# Reading a minibinder interface on a DUF4242 protein

The target was a DUF4242 domain-containing protein from the Terrabacteria group, possibly a single domain of it. Its site comprised a β-sheet edge, the adjoining sheet face, and a nearby loop and helix.

Target sequence: MHEQAAAEYLAECFWPGVKESDLRALDERVTASVASLAQDGGEVRYLGSLLMREDEVVLCRFEGPEASVRRVAEHAEIPFERILEASSSPWTGNQREEIER

Starting 76-residue minibinder: MPRITIARIPDADYIYVLRDGEPKFRVTAREAREFGFPSLDDFIAFLRAGGRPDQVPSNAPPEGAERLRAHLRELA

Modelled complex:
């Protein structure tokens, strides 16, 4: 599938001691904020939170315009340090073994 | 087919790399140089071009090469 996706962003949170219940609560809060702000444009989809356990970092993943994503993240009180631009693509390093590389 | 996501900001000297939505590692500009790349942008281009373990730069210090190979295994 080669369809272009909407712009993606990650809210980066340094969160020592984070637990699964914290992520569940965060996800609920963000979902509510997306719904609360949706009425005025700037479509935002929340794709969930991701934990990098070794780094003690939580990444909250979004699709939508950057300004809208930032508004949601602030409204939901995500403890983020930065909003990172994300770009996804097929990774051929594994699949190319069967064809050529 | 696996998908990778590279997440960055223009004024930071590091990136996150995710596989199928699962975060795998973070790499700084310093680490990219330890992997044998002149810059973080060169490392990103390497990942987008396929990023296989047998393509690790020959000039990489042994410790850096080993860490890079471990990262690449996480993407496989």
């Amino acid at each position: 599938m080669h369809e272009q996706a909407a712009a993606e962003y990650l809210a980066e949170c340094f969160w020592p001691g984070v637990k699964e219940s914290d992520l569940r609560a965060l996800d609920e809060r963000v979902t509510a904020s997306v719904a609360s702000l949706a009425q005025d444009g700037g479509e935002v989809r929340y794709l969930g939170s991701l934990l990098m356990r070794e780094d003690e970092v939580v990444l909250c993943r979004f699709e939508g315009p950057e300004a809208s994503v930032r508004r949601v993240a602030e409204h939901a009180e995500i403890p983020f340090e930065r909003i990172l631009e994300a770009s996804s693509s097929p990774w051929t390093g594994n699949q190319r073994e069967e064809i050529e590389r | 087919m696996p998908r990778i996501t590279i997440a960055r900001i223009p004024d930071a000297d590091y990136i996150y790399v995710l596989r199928d939505g699962e975060p795998k590692f973070r790499v700084t500009a310093r680490e990219a140089r330890e992997f044998g790349f002149p810059s973080l942008d060169d490392f990103i281009a390497f990942l987008r071009a396929g990023g296989r373990p047998d393509q690790v730069p020959s000039n990489a210090p042994p410790e850096g090469a080993e860490r890079l190979r471990a990262h690449l295994r996480e993407l496989a």

The binder's first strand paired with target Glu85 through Ser89. Mutations were made in the binder, and each variant was compared with the best design so far, the reference. All structures and outcomes here were computed, and none was measured.

## 1. I9A

With I9A, binding was predicted to be better. The shortened loop residue still packed on target Arg82 but no longer on Leu84. Binder Leu47 traded a backbone hydrogen bond to target Trp91 for packing, while Leu72 and Leu75 gained contacts there. Trimming the side chain may have let the binder settle differently. This variant became the reference.

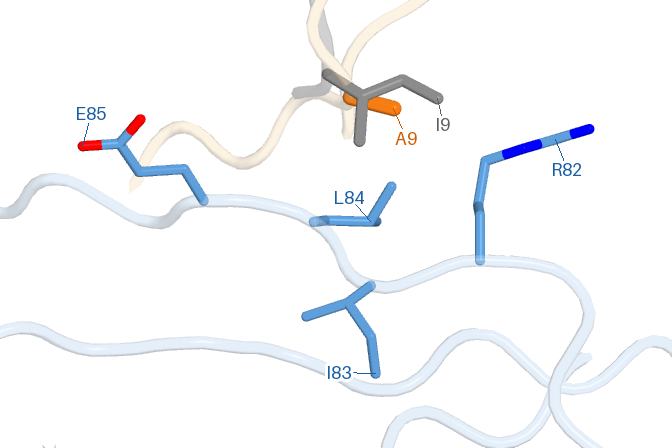
I9A beside target Arg82 and Leu84, with the old side chain gray, the new one orange and target residues blue. Only one of the repeated predictions is pictured each time, with dashes for its possible hydrogen bonds; the description keeps to bonds found in a majority of the models.

## 2. A49S

When A49S was introduced, predicted binding held steady. Both alanine and serine in the second helix only grazed target Thr92, so the added hydroxyl apparently had little to offer. The mutation was not kept.

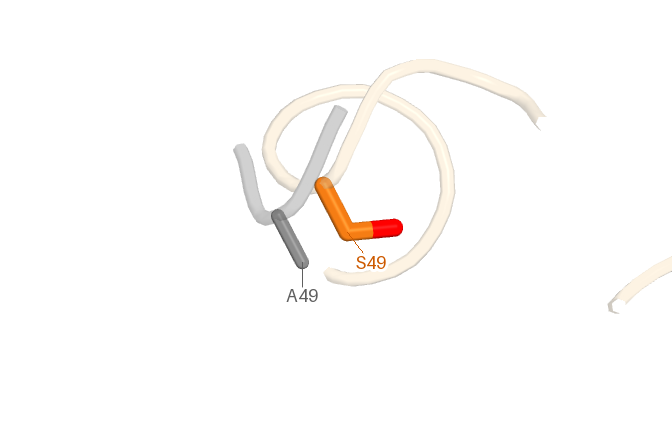
A49S, with no target residue close enough to be drawn.

## 3. A7I

Modelled binding under A7I was preserved. Isoleucine in the first strand met the same target residues as alanine: Leu10, Leu84 and Ala86. This hydrophobic patch seemed to accept extra bulk without rewarding it, and Ala7 stayed.

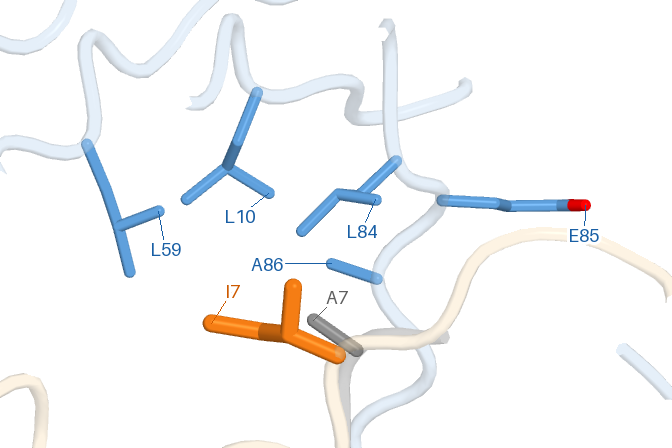
A7I among target Leu10, Leu84 and Ala86.

## 4. I6M, A9Y, R48D and L72P

For I6M, A9Y, R48D and L72P together, predicted affinity was severely compromised. Binder Met6 kept the backbone bond to target Ser87, Tyr9 reached Leu84, and Asp48, like the arginine before it, barely met the target. Pro72 lost the packing on target Trp91, and the pose shifted. Proline disrupts helices, making L72P a plausible but unproven culprit. The reference stood.

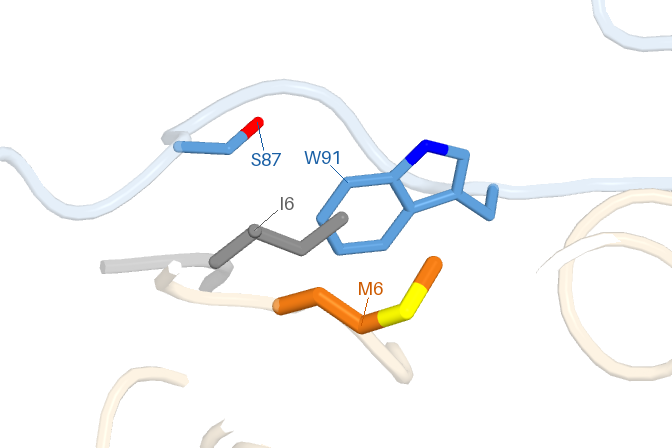
I6M near target Ser87 and Trp91.

## 5. R3Y and A9D

Carrying R3Y and A9D, the modelled complex appeared more stable than the reference. Binder Asp9 kept its packing on target Arg82 and added a salt bridge, whereas Tyr3 only brushed Ser88 through Trp91, replacing an arginine that had packed on Ser89. Charge pairing was the likelier explanation, although neither mutation was tested alone. Both were carried forward.

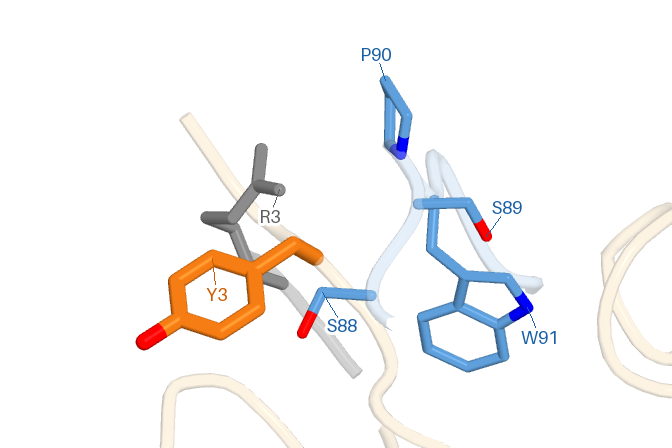
R3Y alongside target Ser88, Ser89, Pro90 and Trp91.

## 6. Y3H, T5D, R26K and L75V

With Y3H, T5D, R26K and L75V, binding was expected to be poorer. Binder His3 packed on target Ser89 and Pro90, Lys26 remained peripheral, and Val75 still met Trp91. Asp5, however, gave up threonine's hydrogen bond to target Ser88 and packing on Ala86, and sat near Glu8. Repulsion between those carboxylates may have contributed. None was kept.

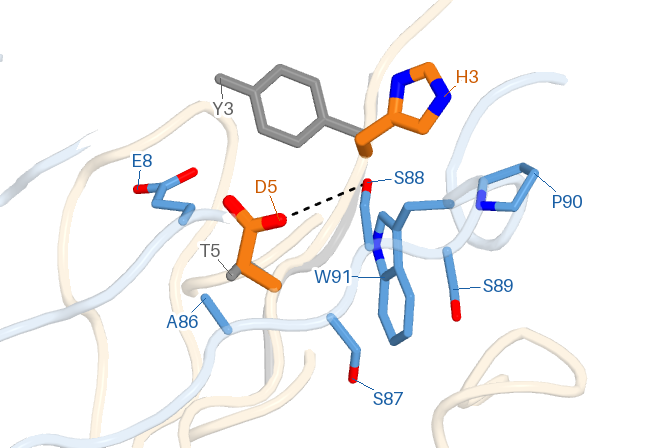
T5D and Y3H near target Glu8 and Ala86 through Trp91.

## 7. Y14F, R19L, R26Y and A76S

When Y14F, R19L, R26Y and A76S were introduced, predicted binding declined. Binder Phe14, in the second strand, packed on target Glu12, Arg82 and Leu84 but lacked the hydroxyl that had bonded to Glu12 and Arg82. Leu19 still met target Trp91, while positions 26 and 76 lost only faint contacts. The missing hydroxyl was a reasonable suspect, and the reference was unchanged.

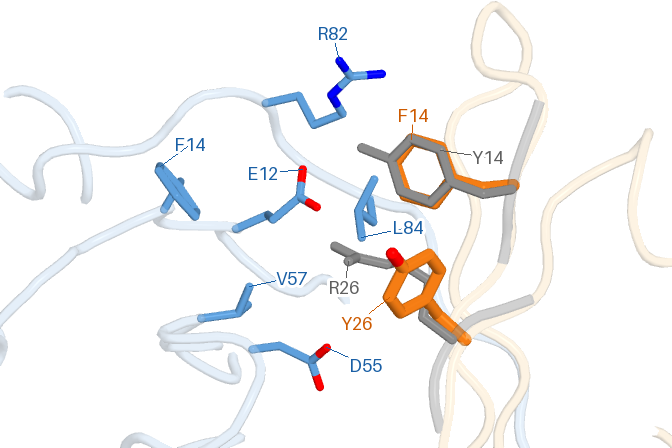
Y14F and R26Y with target Glu12, Asp55, Arg82 and Leu84.

## 8. Y14Q

Modelled binding under Y14Q was impaired. Glutamine still hydrogen-bonded to target Glu12 but lost both the packing against it and the bond to Arg82. Together with the phenylalanine variant, this suggested that the position needed a ring and a hydroxyl. Tyr14 stayed.

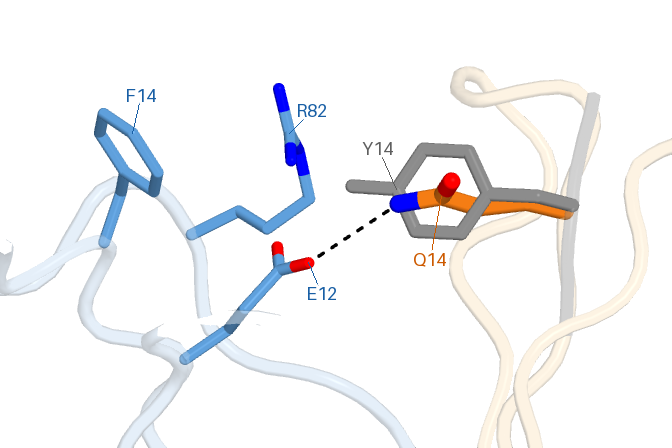
Y14Q near target Glu12, Phe14 and Arg82.

## 9. P2N, R8Y, Y16E and L72V

For P2N, R8Y, Y16E and L72V, predicted affinity fell sharply. Binder Asn2 and Tyr8 kept their backbone bonds, and Val72 lost contact with target Ile99. Binder Tyr16 had hydrogen-bonded to target Glu12 and covered Met52, Val57, Leu59 and Leu84. Glutamate retained only the Leu84 packing and put a negative charge beside Glu12, a probable source of the loss. The set was dropped.

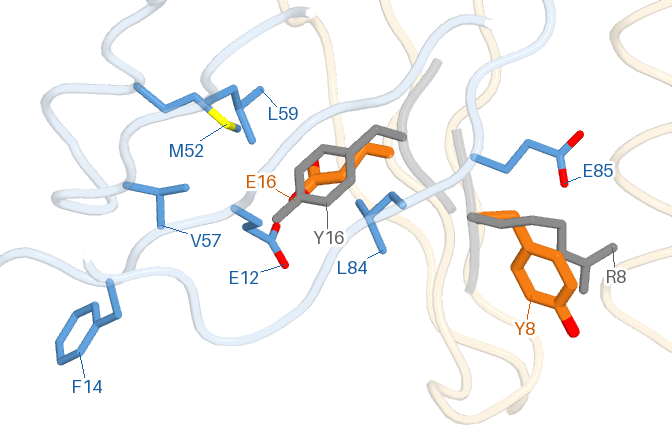
Y16E and R8Y with target Glu12, Met52, Val57, Leu59, Leu84 and Glu85.

## 10. R8F, D9G, Y16Q and R48D

Carrying R8F, D9G, Y16Q and R48D, the modelled complex appeared far less stable. Binder Phe8 preserved the strand pairing, but Gly9 lost the salt bridge to target Arg82 and Asp48 lost a hydrogen bond to Ser87. Gln16 still bonded to target Glu12 yet packed only on Met52. With these losses combined, no single mutation could be blamed, and none was kept.

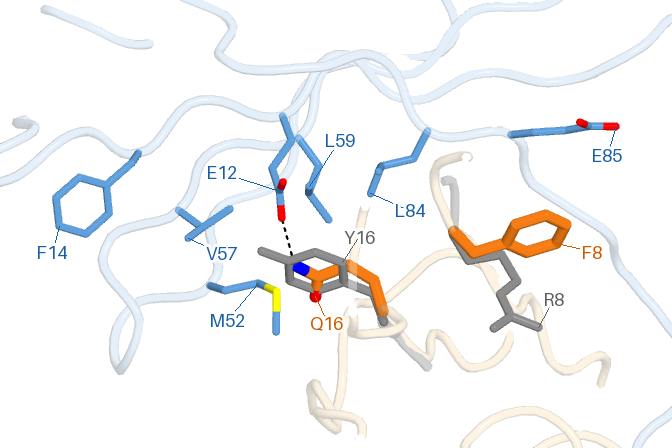
Y16Q and R8F with target Glu12, Met52, Leu84 and Glu85.

## 11. I4L

With I4L, binding was predicted to be comparable. Leucine reproduced isoleucine's backbone bond to target Ser89 and its packing on Trp91, so branching seemed to matter little. The reference stood.

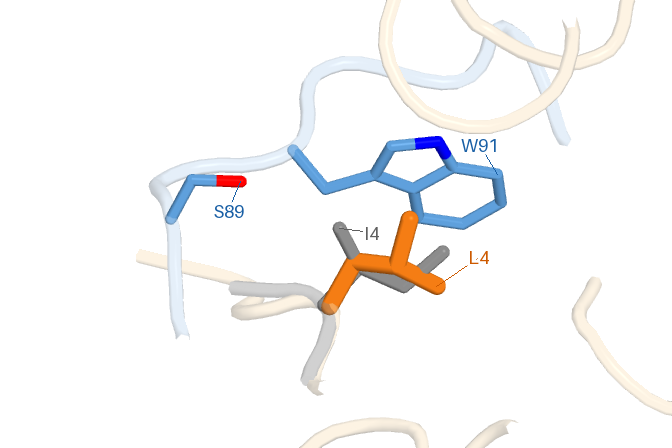
I4L beside target Ser89 and Trp91.

## 12. I4L, K24W, R26K and Q55E

When I4L, K24W, R26K and Q55E were introduced together, predicted binding improved. Binder Leu4 behaved as before, Trp24 only grazed target Met52, as lysine had, and Lys26 now packed on target Asp55. In a binder loop, Glu55 formed a salt bridge to target Arg96 where glutamine had made no lasting contact, though it also approached Glu100. Since I4L alone was neutral, the other mutations probably mattered more, perhaps through that bridge. This became the reference.

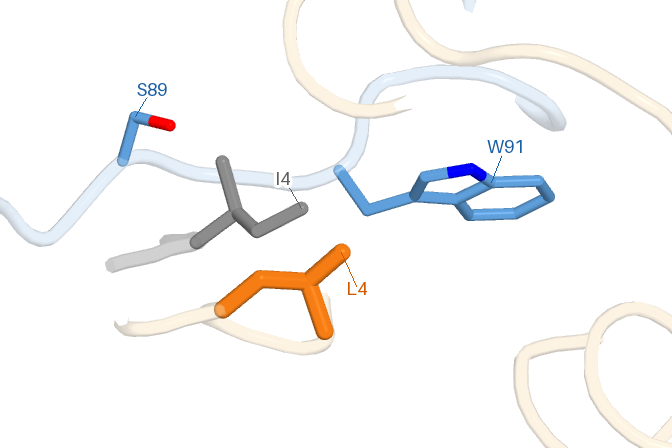
I4L, in the combined variant, beside target Ser89 and Trp91.

## 13. I6V, Y16H, E55D and A76L

Modelled binding under I6V, Y16H, E55D and A76L was maintained. Binder Val6 kept the strand pairing, Asp55 still bridged to target Arg96 without the close approach to Glu100, and Leu76 gained packing on Trp91. His16 bonded to target Glu12 but packed only on Met52, much like glutamine earlier. Either tyrosine's broad coverage was dispensable or the other mutations compensated. The reference was retained.

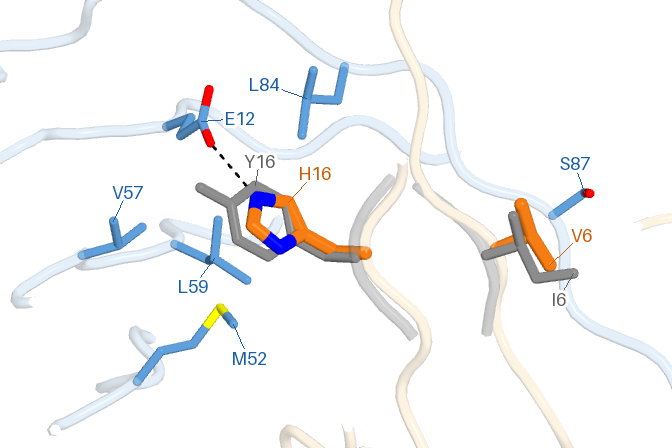
Y16H and I6V with target Glu12, Met52, Leu84 and Ser87.

## 14. R48H and L75N

For R48H and L75N, predicted affinity was greatly reduced. Binder His48 hydrogen-bonded to target Ser89 instead of Ser87, and Asn75 in the last helix lost leucine's packing on Trp91. Binder Gly50 and Gly51 also lost their backbone bonds to the target. A polar amide is a poor substitute for leucine against an indole ring, though the two mutations were not separated. Neither was kept.

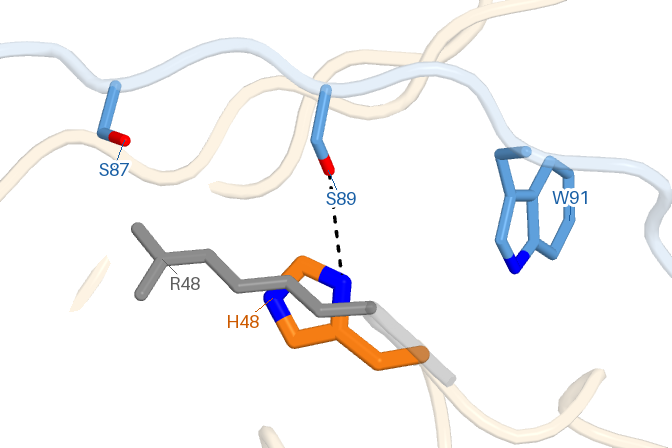
R48H near target Ser87, Ser89 and Trp91.

## 15. G50P

Carrying G50P, the modelled complex appeared much less stable. Glycine's backbone bond to target Arg96 vanished, and proline barely reached Thr92. Binder Gly51 switched its bond from target Trp91 to Thr92, and Arg52 stopped packing on Gly93. Proline's rigid ring probably prevented the loop from taking the shape that glycine allowed. Gly50 stayed.

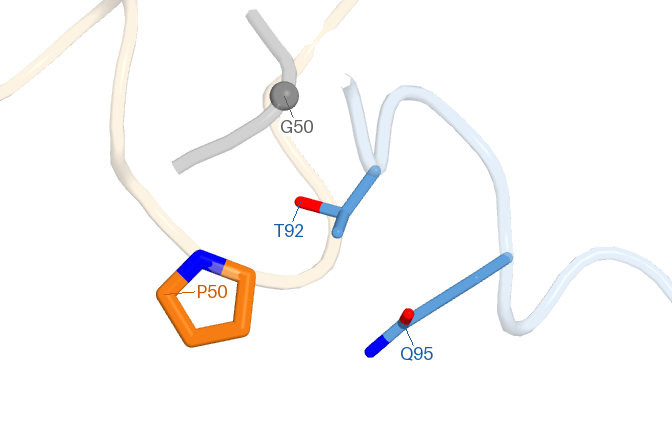
G50P near target Thr92 and Gln95, with the old binder laid onto the new pose.

## 16. Y3L, T5R, A12G and R52G

With Y3L, T5R, A12G and R52G, binding was expected to be far poorer. Binder Leu3 still packed on target Pro90, and Gly12 lost only a faint contact. Arg5 gained a salt bridge to target Glu8 but lay near the like-charged Arg61. Gly52 gave up packing on target Gly93 and Glu97 and a salt bridge to Glu100, and binder Tyr14 lost its bond to Arg82. These losses plausibly outweighed the new ion pair, and the set was dropped.

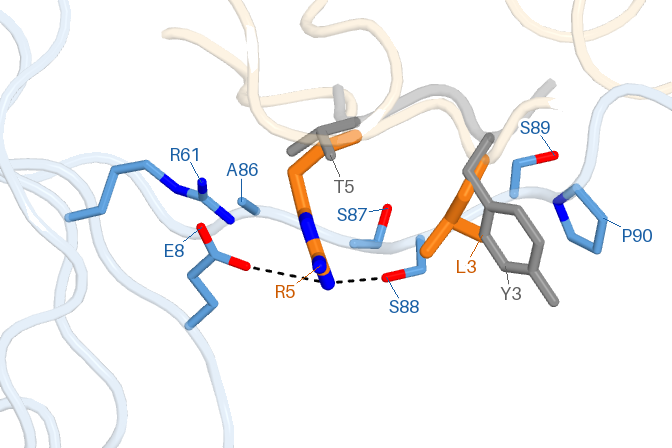
T5R and Y3L with target Glu8, Arg61, Ser88 and Pro90.

## What the predictions favor

The best design was variant 12, predicted to bind far better than the start. It carried R3Y, I4L, A9D, K24W, R26K and Q55E.

Final sequence: MPYLTIARDPDADYIYVLRDGEPWFKVTAREAREFGFPSLDDFIAFLRAGGRPDEVPSNAPPEGAERLRAHLRELA

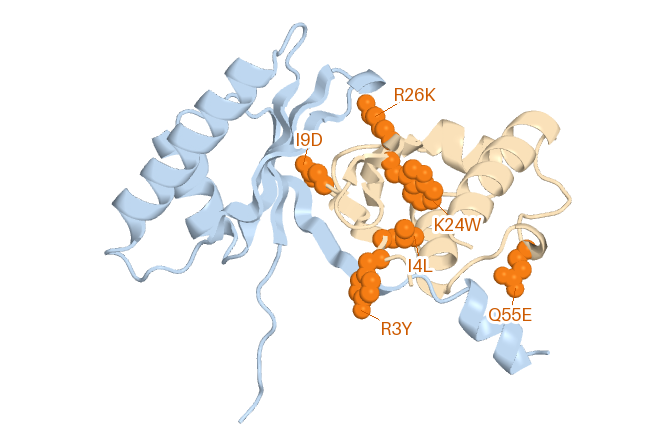
The final complex, with the target pale blue, the binder pale orange and side chains that differ from the start as orange spheres.

The predictions favored a binder strand paired through positions 2, 4, 6 and 8 with target Trp91, Ser89, Ser87 and Glu85. Isoleucine and leucine served equally at position 4, as did alanine and isoleucine at 7. On the sheet face, they favored Tyr14 linking target Glu12 and Arg82, and a neutral ring with a hydrogen-bonding group at 16. Near target Trp91, the preferred arrangement had leucine at 75, glycine at 50 and arginines at 48 and 52. Acids at binder positions 9 and 55, facing target Arg82 and Arg96, accompanied predicted gains, though neither was isolated.

The clearest things to avoid were proline at 50 and glutamine at 14. Combined variants also argued, less firmly, against acids at 5 and 16 beside the target's glutamates, proline in the last helix, a polar residue at 75 and removal of the Arg52 side chain.